Engineer: A tyrosine on one of the target's helices meets two helices of our starting design, an 80-residue minibinder. The target is a RimJ/RimL family protein N-acetyltransferase from Bacteroidota.

Target sequence: MKKIVETERLVLAEAEVKDYPFFRKLLNSPNWIQFIGDRGVKTNQQAKDYIKSNLIASYKNNGYGLYKMCLKSSLEPIGICGLVKRDYLDDPDIGFAILPEQEGKGYTHEASLSILAYGKEKLKLPRILAITTDENIGSQKLIRKIGLLENGTIKPKTDKEEYLLFST

Starting binder: SRLARLLSRAVAALERLFGRRGLVVPAPFNADGPSADDLIRLYMQLDRAEALGFTEEEIEEAKEAVEEFDEELDAEEAQQ

The predicted pose of the binder on its target:
């Protein structure tokens, strides 16, 4: 396990292909489908391919990505938190998701603060963004709580939806 | 079933590993039979062993047993 950040209660680590059963579960959870969208990850092989193409490739190519969020005490995986490079944004955006049974315990807030600090202090990022939909009230509240300010909207050429844009 | 036998072997290997240091393994258990949740918990225990300072050589038997369960679980999905 390659640990990237430790918090009071959490370890954030690079994902590995062996994590495919956890990521298959996460990517098919209700909030993921509703707010992030169905990525079509329905088989074990598709989950392995998602990890390789979307997670491991990002660590290699960008020096950051979405990290597996684990409880420090047990190393139980509960979600993801990290930074995403998007072709249509000038700076990385923070991303997060958590299993429904782990919601409401402040884990995503704790992880997000640590990722902001890591991005600024270790990666020397001048700015970190966030995007979400206007329907995702929970994400908007979290994004504001970690200190990001509204900065207009963005509509990626390939998407039908316009997203709210936030910036450090 | 073959999955149930492989899960039992993986759990037993982890119990032998942790037992060398007087530690216990919480049973990765599903009342409905072997599942992906069991595999998540088995890999979690391998990560715990590494974090507790077990060597790669000490972990190898348990890792092989977990990977055998992984392969069989994966193969059974592909046949559905």
């Amino acid at each position: 396990m390659k640990k990237i950040v430790e918090t009071e209660r959490l370890v954030l680590a690079e994902a590995e292909v062996k994590d495919y059963p956890f990521f298959r579960k996460l990517l098919n959870s209700p909030n993921w489908i509703q707010f992030i969208g169905d990525r079509g990850v329905k088989t074990n092989q598709q989950a392995k391919d998602y990890i390789k193409s979307n997670l491991i490739a990002s660590y290699k190519n960008n020096g950051y990505g979405l990290y597996k969020m684990c409880l420090k005490s047990s190393l139980e995986p509960i979600g993801i938190c990290g930074l995403v490079k998007r072709d249509y944004l000038d700076d990385p955006d923070i991303g997060f998701a958590i299993l429904p049974e782990q919601e409401g315990k402040g884990y995503t807030h704790e992880a997000s603060l640590s990722i902001l600090a890591y991005g600024k202090e270790k990666l020397k990022l001048p700015r970190i963004l966030a995007i979400t939909t206007d329907e995702n009230i929970g994400s908007q509240k979290l994004i504001r709580k970690i200190g990001l300010l509204e900065n207009g909207t963005i509509k990626p050429k390939t998407d039908k939806e316009e997203y709210l844009l936030f910036s450090t | 079933s073959r999955l149930a036998r492989l899960l039992s072997r993986a759990v037993a290997a982890l119990e032998r590993l942790f037992g060398r240091r007087g530690l216990v393994v919480p049973a990765p258990f599903n009342a409905d039979g072997p599942s992906a949740d069991d595999l998540i918990r088995l890999y979690m225990q391998l990560d715990r062993a590494e974090a507790l300072g077990f060597t790669e050589e000490e972990i190898e038997e348990a890792k092989e047993a977990v990977e055998e369960f992984d392969e069989e679980l994966d193969a059974e999905e592909a046949q559905q």

Analyst: That is target Y20, lying against binder L39 of helix 2 and D70 of helix 3. All structures and outcomes here are computed predictions, untested by experiment. Each step is compared with the reference, the best design so far.

Engineer: First come A36S and E77V. Binder A36 grazes target P21, while E77 salt-bridges target R24 and hydrogen-bonds to N44. Does this improve predicted binding?

Analyst: No, it's a regression. S36 still grazes P21, but valine offers no charge or hydrogen-bonding group and hardly reaches R24 or N44. That loss is the likelier cause.

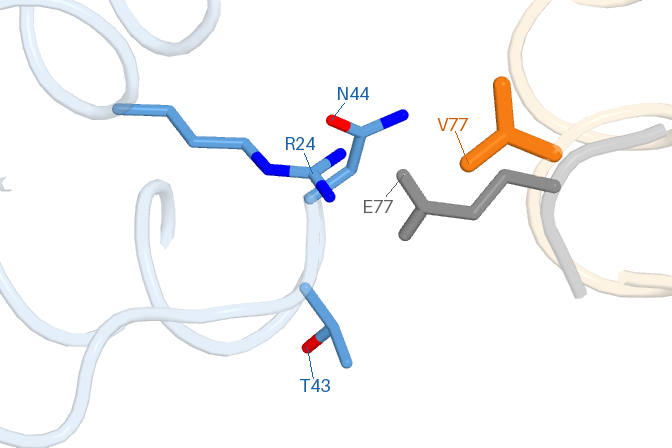
E77V near target R24, T43 and N44, with the old side chain gray, the new one orange and target residues blue. Each close-up shows one of several predicted models, with close polar atoms joined by dashes; the text counts only contacts that most of the models share.

Engineer: Next are P26T, R41K and D74E. Of these, only binder D74 has steady contacts, with target N44 and K48. How does predicted affinity change?

Analyst: It probably rises, so all three are kept. The longer E74 retains the K48 salt bridge and trades N44 for packing and a hydrogen bond with target Y20. T26 and K41 make no lasting contact, but the credit can't be divided.

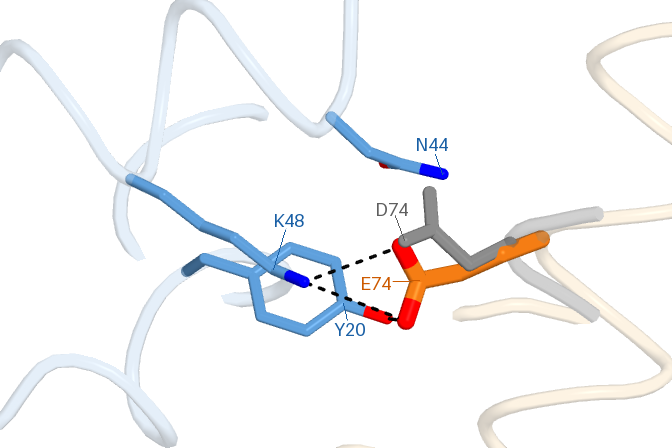
D74E with target Y20, N44 and K48.

Engineer: Binder M44 rests on target S74, L75 and E76, E74 holds Y20 and K48, and Q79 has no steady partner. With M44R, E74D and Q79E, do we lose predicted affinity?

Analyst: Yes, it falls steeply, and the binder can't be placed with confidence. A bulky charge may fit that target loop poorly, but no mutation is isolated.

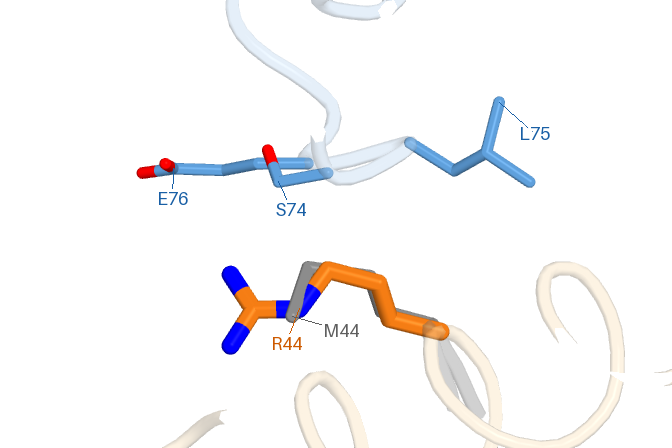
M44R beside target S74, L75 and E76.

Engineer: Binder L39 lies against target Y20 and P21. Rate L39V: helps, hurts, or neutral?

Analyst: It's predicted to hurt badly. Valine keeps P21 but loses Y20, presumably because it is too short to cover both rings.

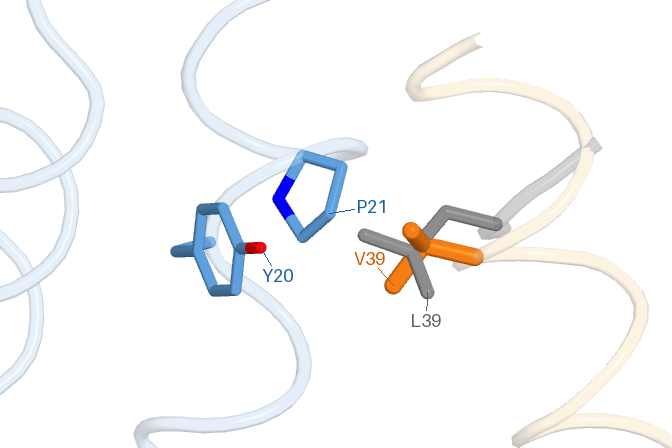
L39V with target Y20 and P21.

Engineer: Now S8R and M44A. Binder S8, in helix 1, has no steady contact, and M44 covers target S74 through E76. Is it correct that this outperforms the reference?

Analyst: Correct, as modelled, and both carry forward. A44 touches only target E76, while binder D47 gains packing on target L75. A smaller side chain may let helix 2 settle closer, though R8 could contribute without touching the target.

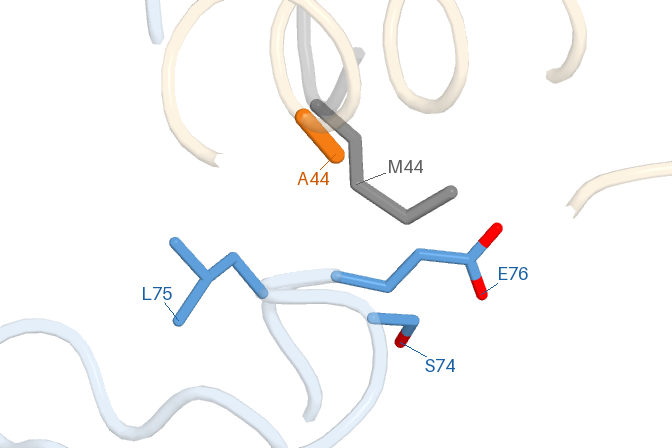
M44A beside target S74, L75 and E76.

Engineer: Binder A27, in a loop, brushes target E76, and L39 spans Y20 and P21. Is A27N with L39V neutral for binding?

Analyst: No, it's predicted to be detrimental. N27 only skims target S74 and E76. V39 again misses target Y20, and binder E74 loses its hydrogen bond there, so weaker tyrosine contact is a plausible cause.

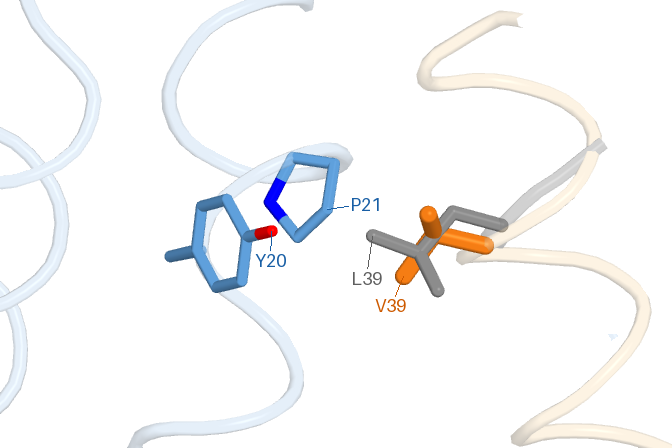
L39V against target Y20 and P21.

Engineer: Does L39F, a larger side chain where leucine meets target Y20 and P21, improve predicted binding?

Analyst: No, it's a large regression. F39 touches both rings, but binder D47 loses target K68 and L75, and binder E50 loses its hydrogen bond to target M1. The extra bulk may shift helix 2.

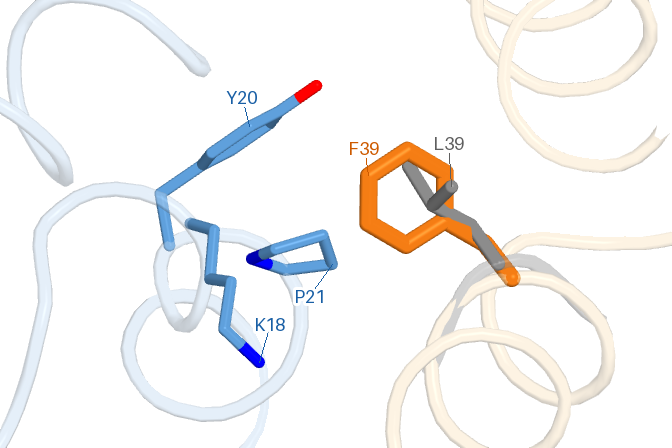
L39F with target K18, Y20 and P21.

Engineer: Take A27M, L39A and Y43H. Binder A27 brushes target E76, L39 covers Y20 and P21, and Y43 leans on K18. What happens to predicted affinity?

Analyst: It probably drops a long way. H43 hydrogen-bonds to target K18's backbone and reaches Y20 and P21, while M27 has no steady partner. A39 and binder E74 both lose Y20. Shortening leucine again is suspect, though not isolated.

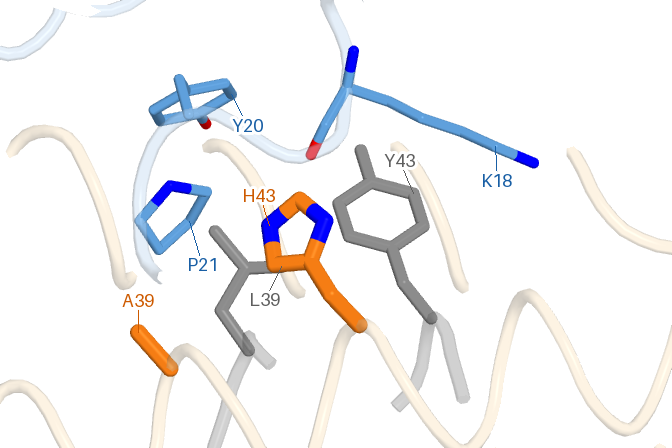
Y43H and L39A with target K18, Y20 and P21.

Engineer: Binder D37 salt-bridges target K25. D47 bridges target K18 and K68 and packs against M1 and L75. Do D37K and D47P cost predicted affinity?

Analyst: Yes, a great deal, and no reliable binding arrangement emerges. Lysine would repel K25, while proline removes a charge and tends to break helices. Either could be responsible.

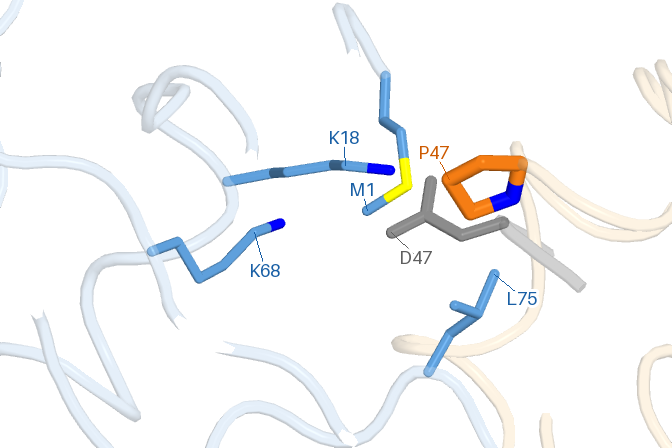
D47P, laid onto the earlier design's pose, with target M1, K18, K68 and L75.

Engineer: Besides its lysine partners, binder D47 sits near the acidic target E16. Binder D70 packs and hydrogen-bonds with target Y20. How do you rate D47R with D70V?

Analyst: The pair is predicted to hurt severely. R47 bridges target E16 and D19 but loses both lysine bridges and sits near K68's like charge. V70 scarcely touches Y20, and binder L39, Y43 and E50 also lose contacts. The new bridges apparently can't compensate.

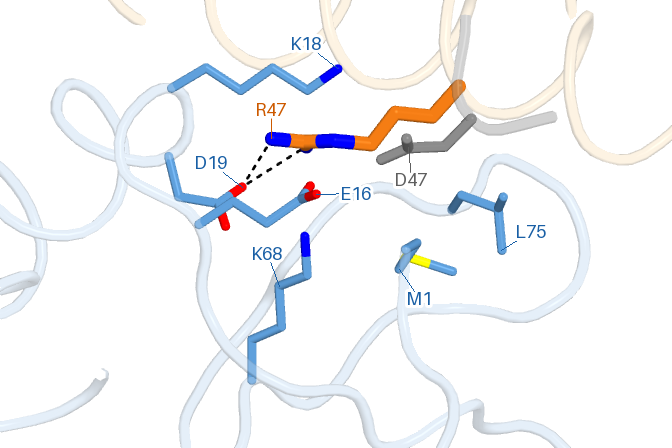
D47R among target M1, E16, K18, D19, K68 and L75.

Engineer: Binder I40 nestles against target P21, F22 and P77, and E77 holds R24 and N44. Does I40E with E77D outperform the reference?

Analyst: No, it's predicted to underperform by far. D77 keeps both partners. E40 gains a salt bridge to target K25 and a hydrogen bond to F22's backbone, but loses P77, and binder D47 loses target K68. Putting a carboxylate in a hydrophobic patch is the likelier cost.

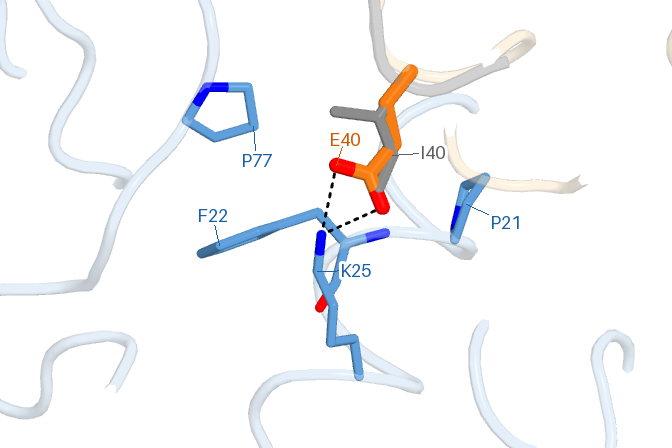
I40E with target P21, F22, K25 and P77.

Engineer: Binder A51, in helix 2, only just reaches target L75. Is A51Y neutral?

Analyst: No, it's predicted to be beneficial, and it joins the reference. Y51 packs against target K3, E6, V11, K72 and L75 and hydrogen-bonds to E6. Binder R48 also gains packing on target S74 and L75. The ring seems to fill space that alanine leaves empty.

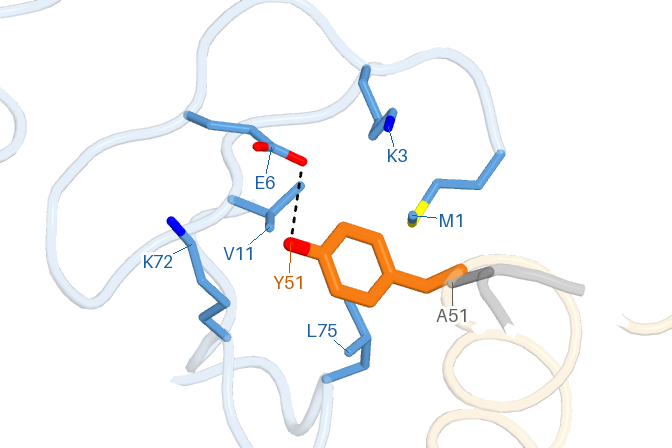
A51Y among target M1, K3, E6, V11, K72 and L75.

Engineer: Binder E74 engages target Y20 and K48. Does E74D alone improve predicted binding?

Analyst: No, it's neither better nor worse, so E74 stays. D74 keeps the K48 bridge and exchanges Y20 for target N44. Either acid seems to serve, which cautions against crediting D74E for the earlier gain.

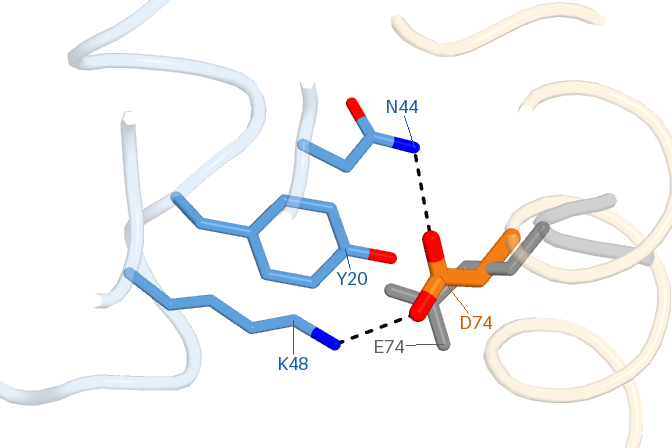
E74D with target Y20, N44 and K48.

Engineer: How does D70F change predicted affinity, where the aspartate packs and hydrogen-bonds with target Y20?

Analyst: It probably lowers it sharply. F70 merely grazes target Y20 and P21, and binder E77 loses its bridge to target R24. Like valine, phenylalanine can't accept the tyrosine's hydrogen bond, which may explain the drop.

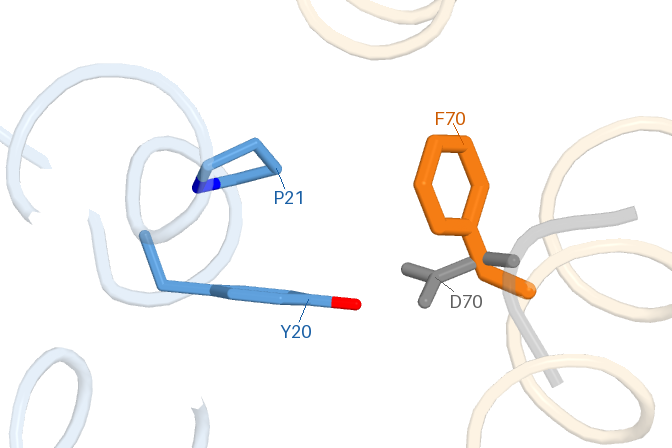
D70F beside target Y20 and P21.

Engineer: Binder D47 bridges target K18 and K68, and E50 hydrogen-bonds to target M1's backbone. With D47E and E50D, do we lose predicted affinity?

Analyst: Yes, it falls. E47 keeps K18 but loses K68, and the shorter D50 hardly reaches M1. The charges are unchanged, so geometry is the likely problem.

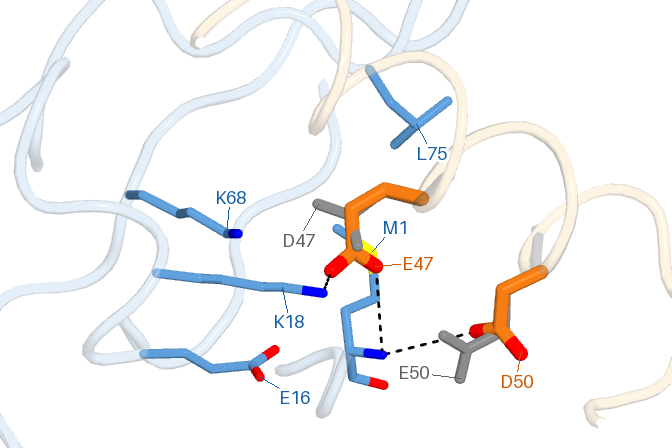
D47E and E50D with target M1, E16, K18, K68 and L75.

Engineer: Rate D47E alone, at that same spot between target K18 and K68.

Analyst: It's predicted to hurt. The K68 bridge goes again, while packing on target M1 and L75 remains. One extra methylene seems enough to keep the carboxylate from serving both lysines.

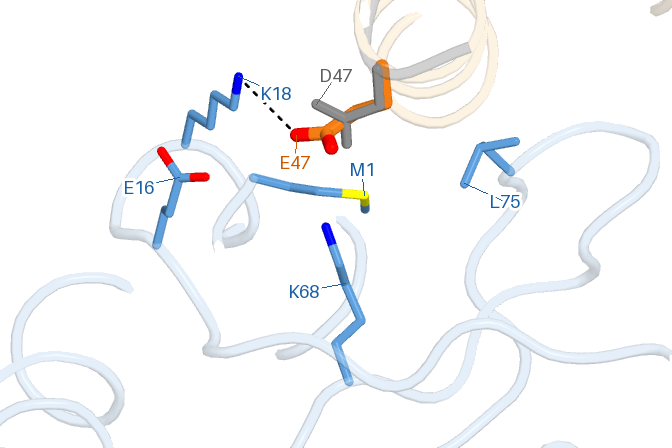
D47E with target M1, E16, K18, K68 and L75.

Engineer: Binder Y51 contacts target K3, E6, V11, K72 and L75. Does Y51Q outperform the reference?

Analyst: No, the prediction is that it underperforms. Q51 retains only K3 and L75, and binder R48 loses its packing on target S74 and L75. Glutamine apparently can't replace the broad ring and its hydroxyl.

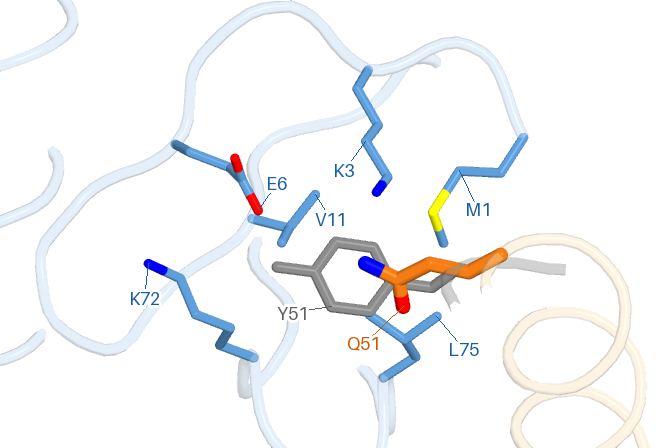
Y51Q among target M1, K3, E6, V11, K72 and L75.

Engineer: Binder I40 sits on target P21, F22 and P77, and E74 on Y20 and K48. Is I40V with E74D neutral?

Analyst: Yes, it's predicted to be neutral, and the reference stands. V40 keeps all three partners, and D74 again swaps Y20 for target N44. Since E74D alone changes little, this patch seems to tolerate a slightly smaller hydrophobe.

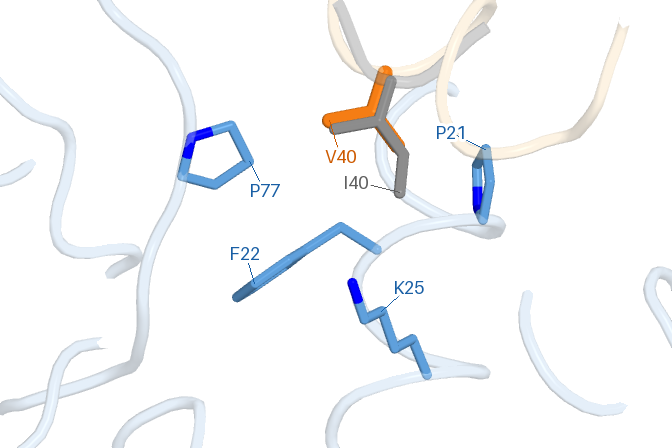
I40V with target P21, F22, K25 and P77.

Engineer: Which design comes out best overall?

Analyst: The one carrying S8R, P26T, R41K, M44A, A51Y and D74E. It has a confidently modelled interface and is predicted to bind far better than the start.

Final binder: SRLARLLRRAVAALERLFGRRGLVVTAPFNADGPSADDLIKLYAQLDRAEYLGFTEEEIEEAKEAVEEFDEELEAEEAQQ

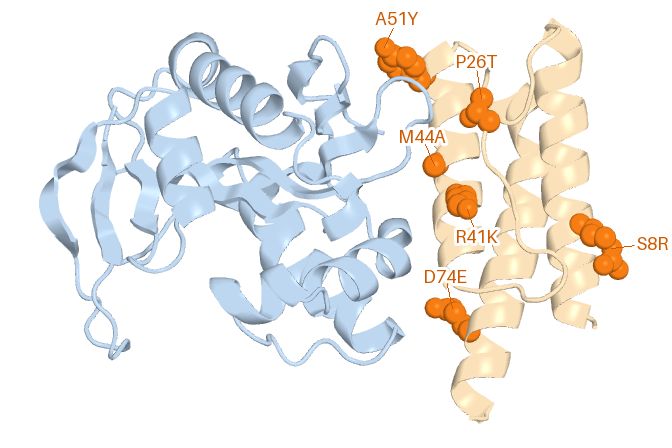
The final complex, with the target pale blue, the binder pale orange and side chains that differ from the start as orange spheres.

Engineer: So what does this target want from a binder?

Analyst: On binder helix 2, the predictions favor leucine at 39 against target Y20 and P21, and isoleucine or valine at 40 on P21, F22 and P77. They favor aspartate at 47 between target K18 and K68, and tyrosine at 51 reaching E6, V11 and L75. Alanine at 44 looks suitable, though it is never tested alone, and D37, Y43 and E50 remain as supporting contacts.

On helix 3, they favor aspartate at 70 for target Y20, either acid at 74 for K48, and an acid at 77 for R24 and N44. They argue against resizing 39, lengthening or reversing the acid at 47, and putting hydrophobes at 70. Less certainly, they disfavor a charge at 40 or 44 and valine at 77.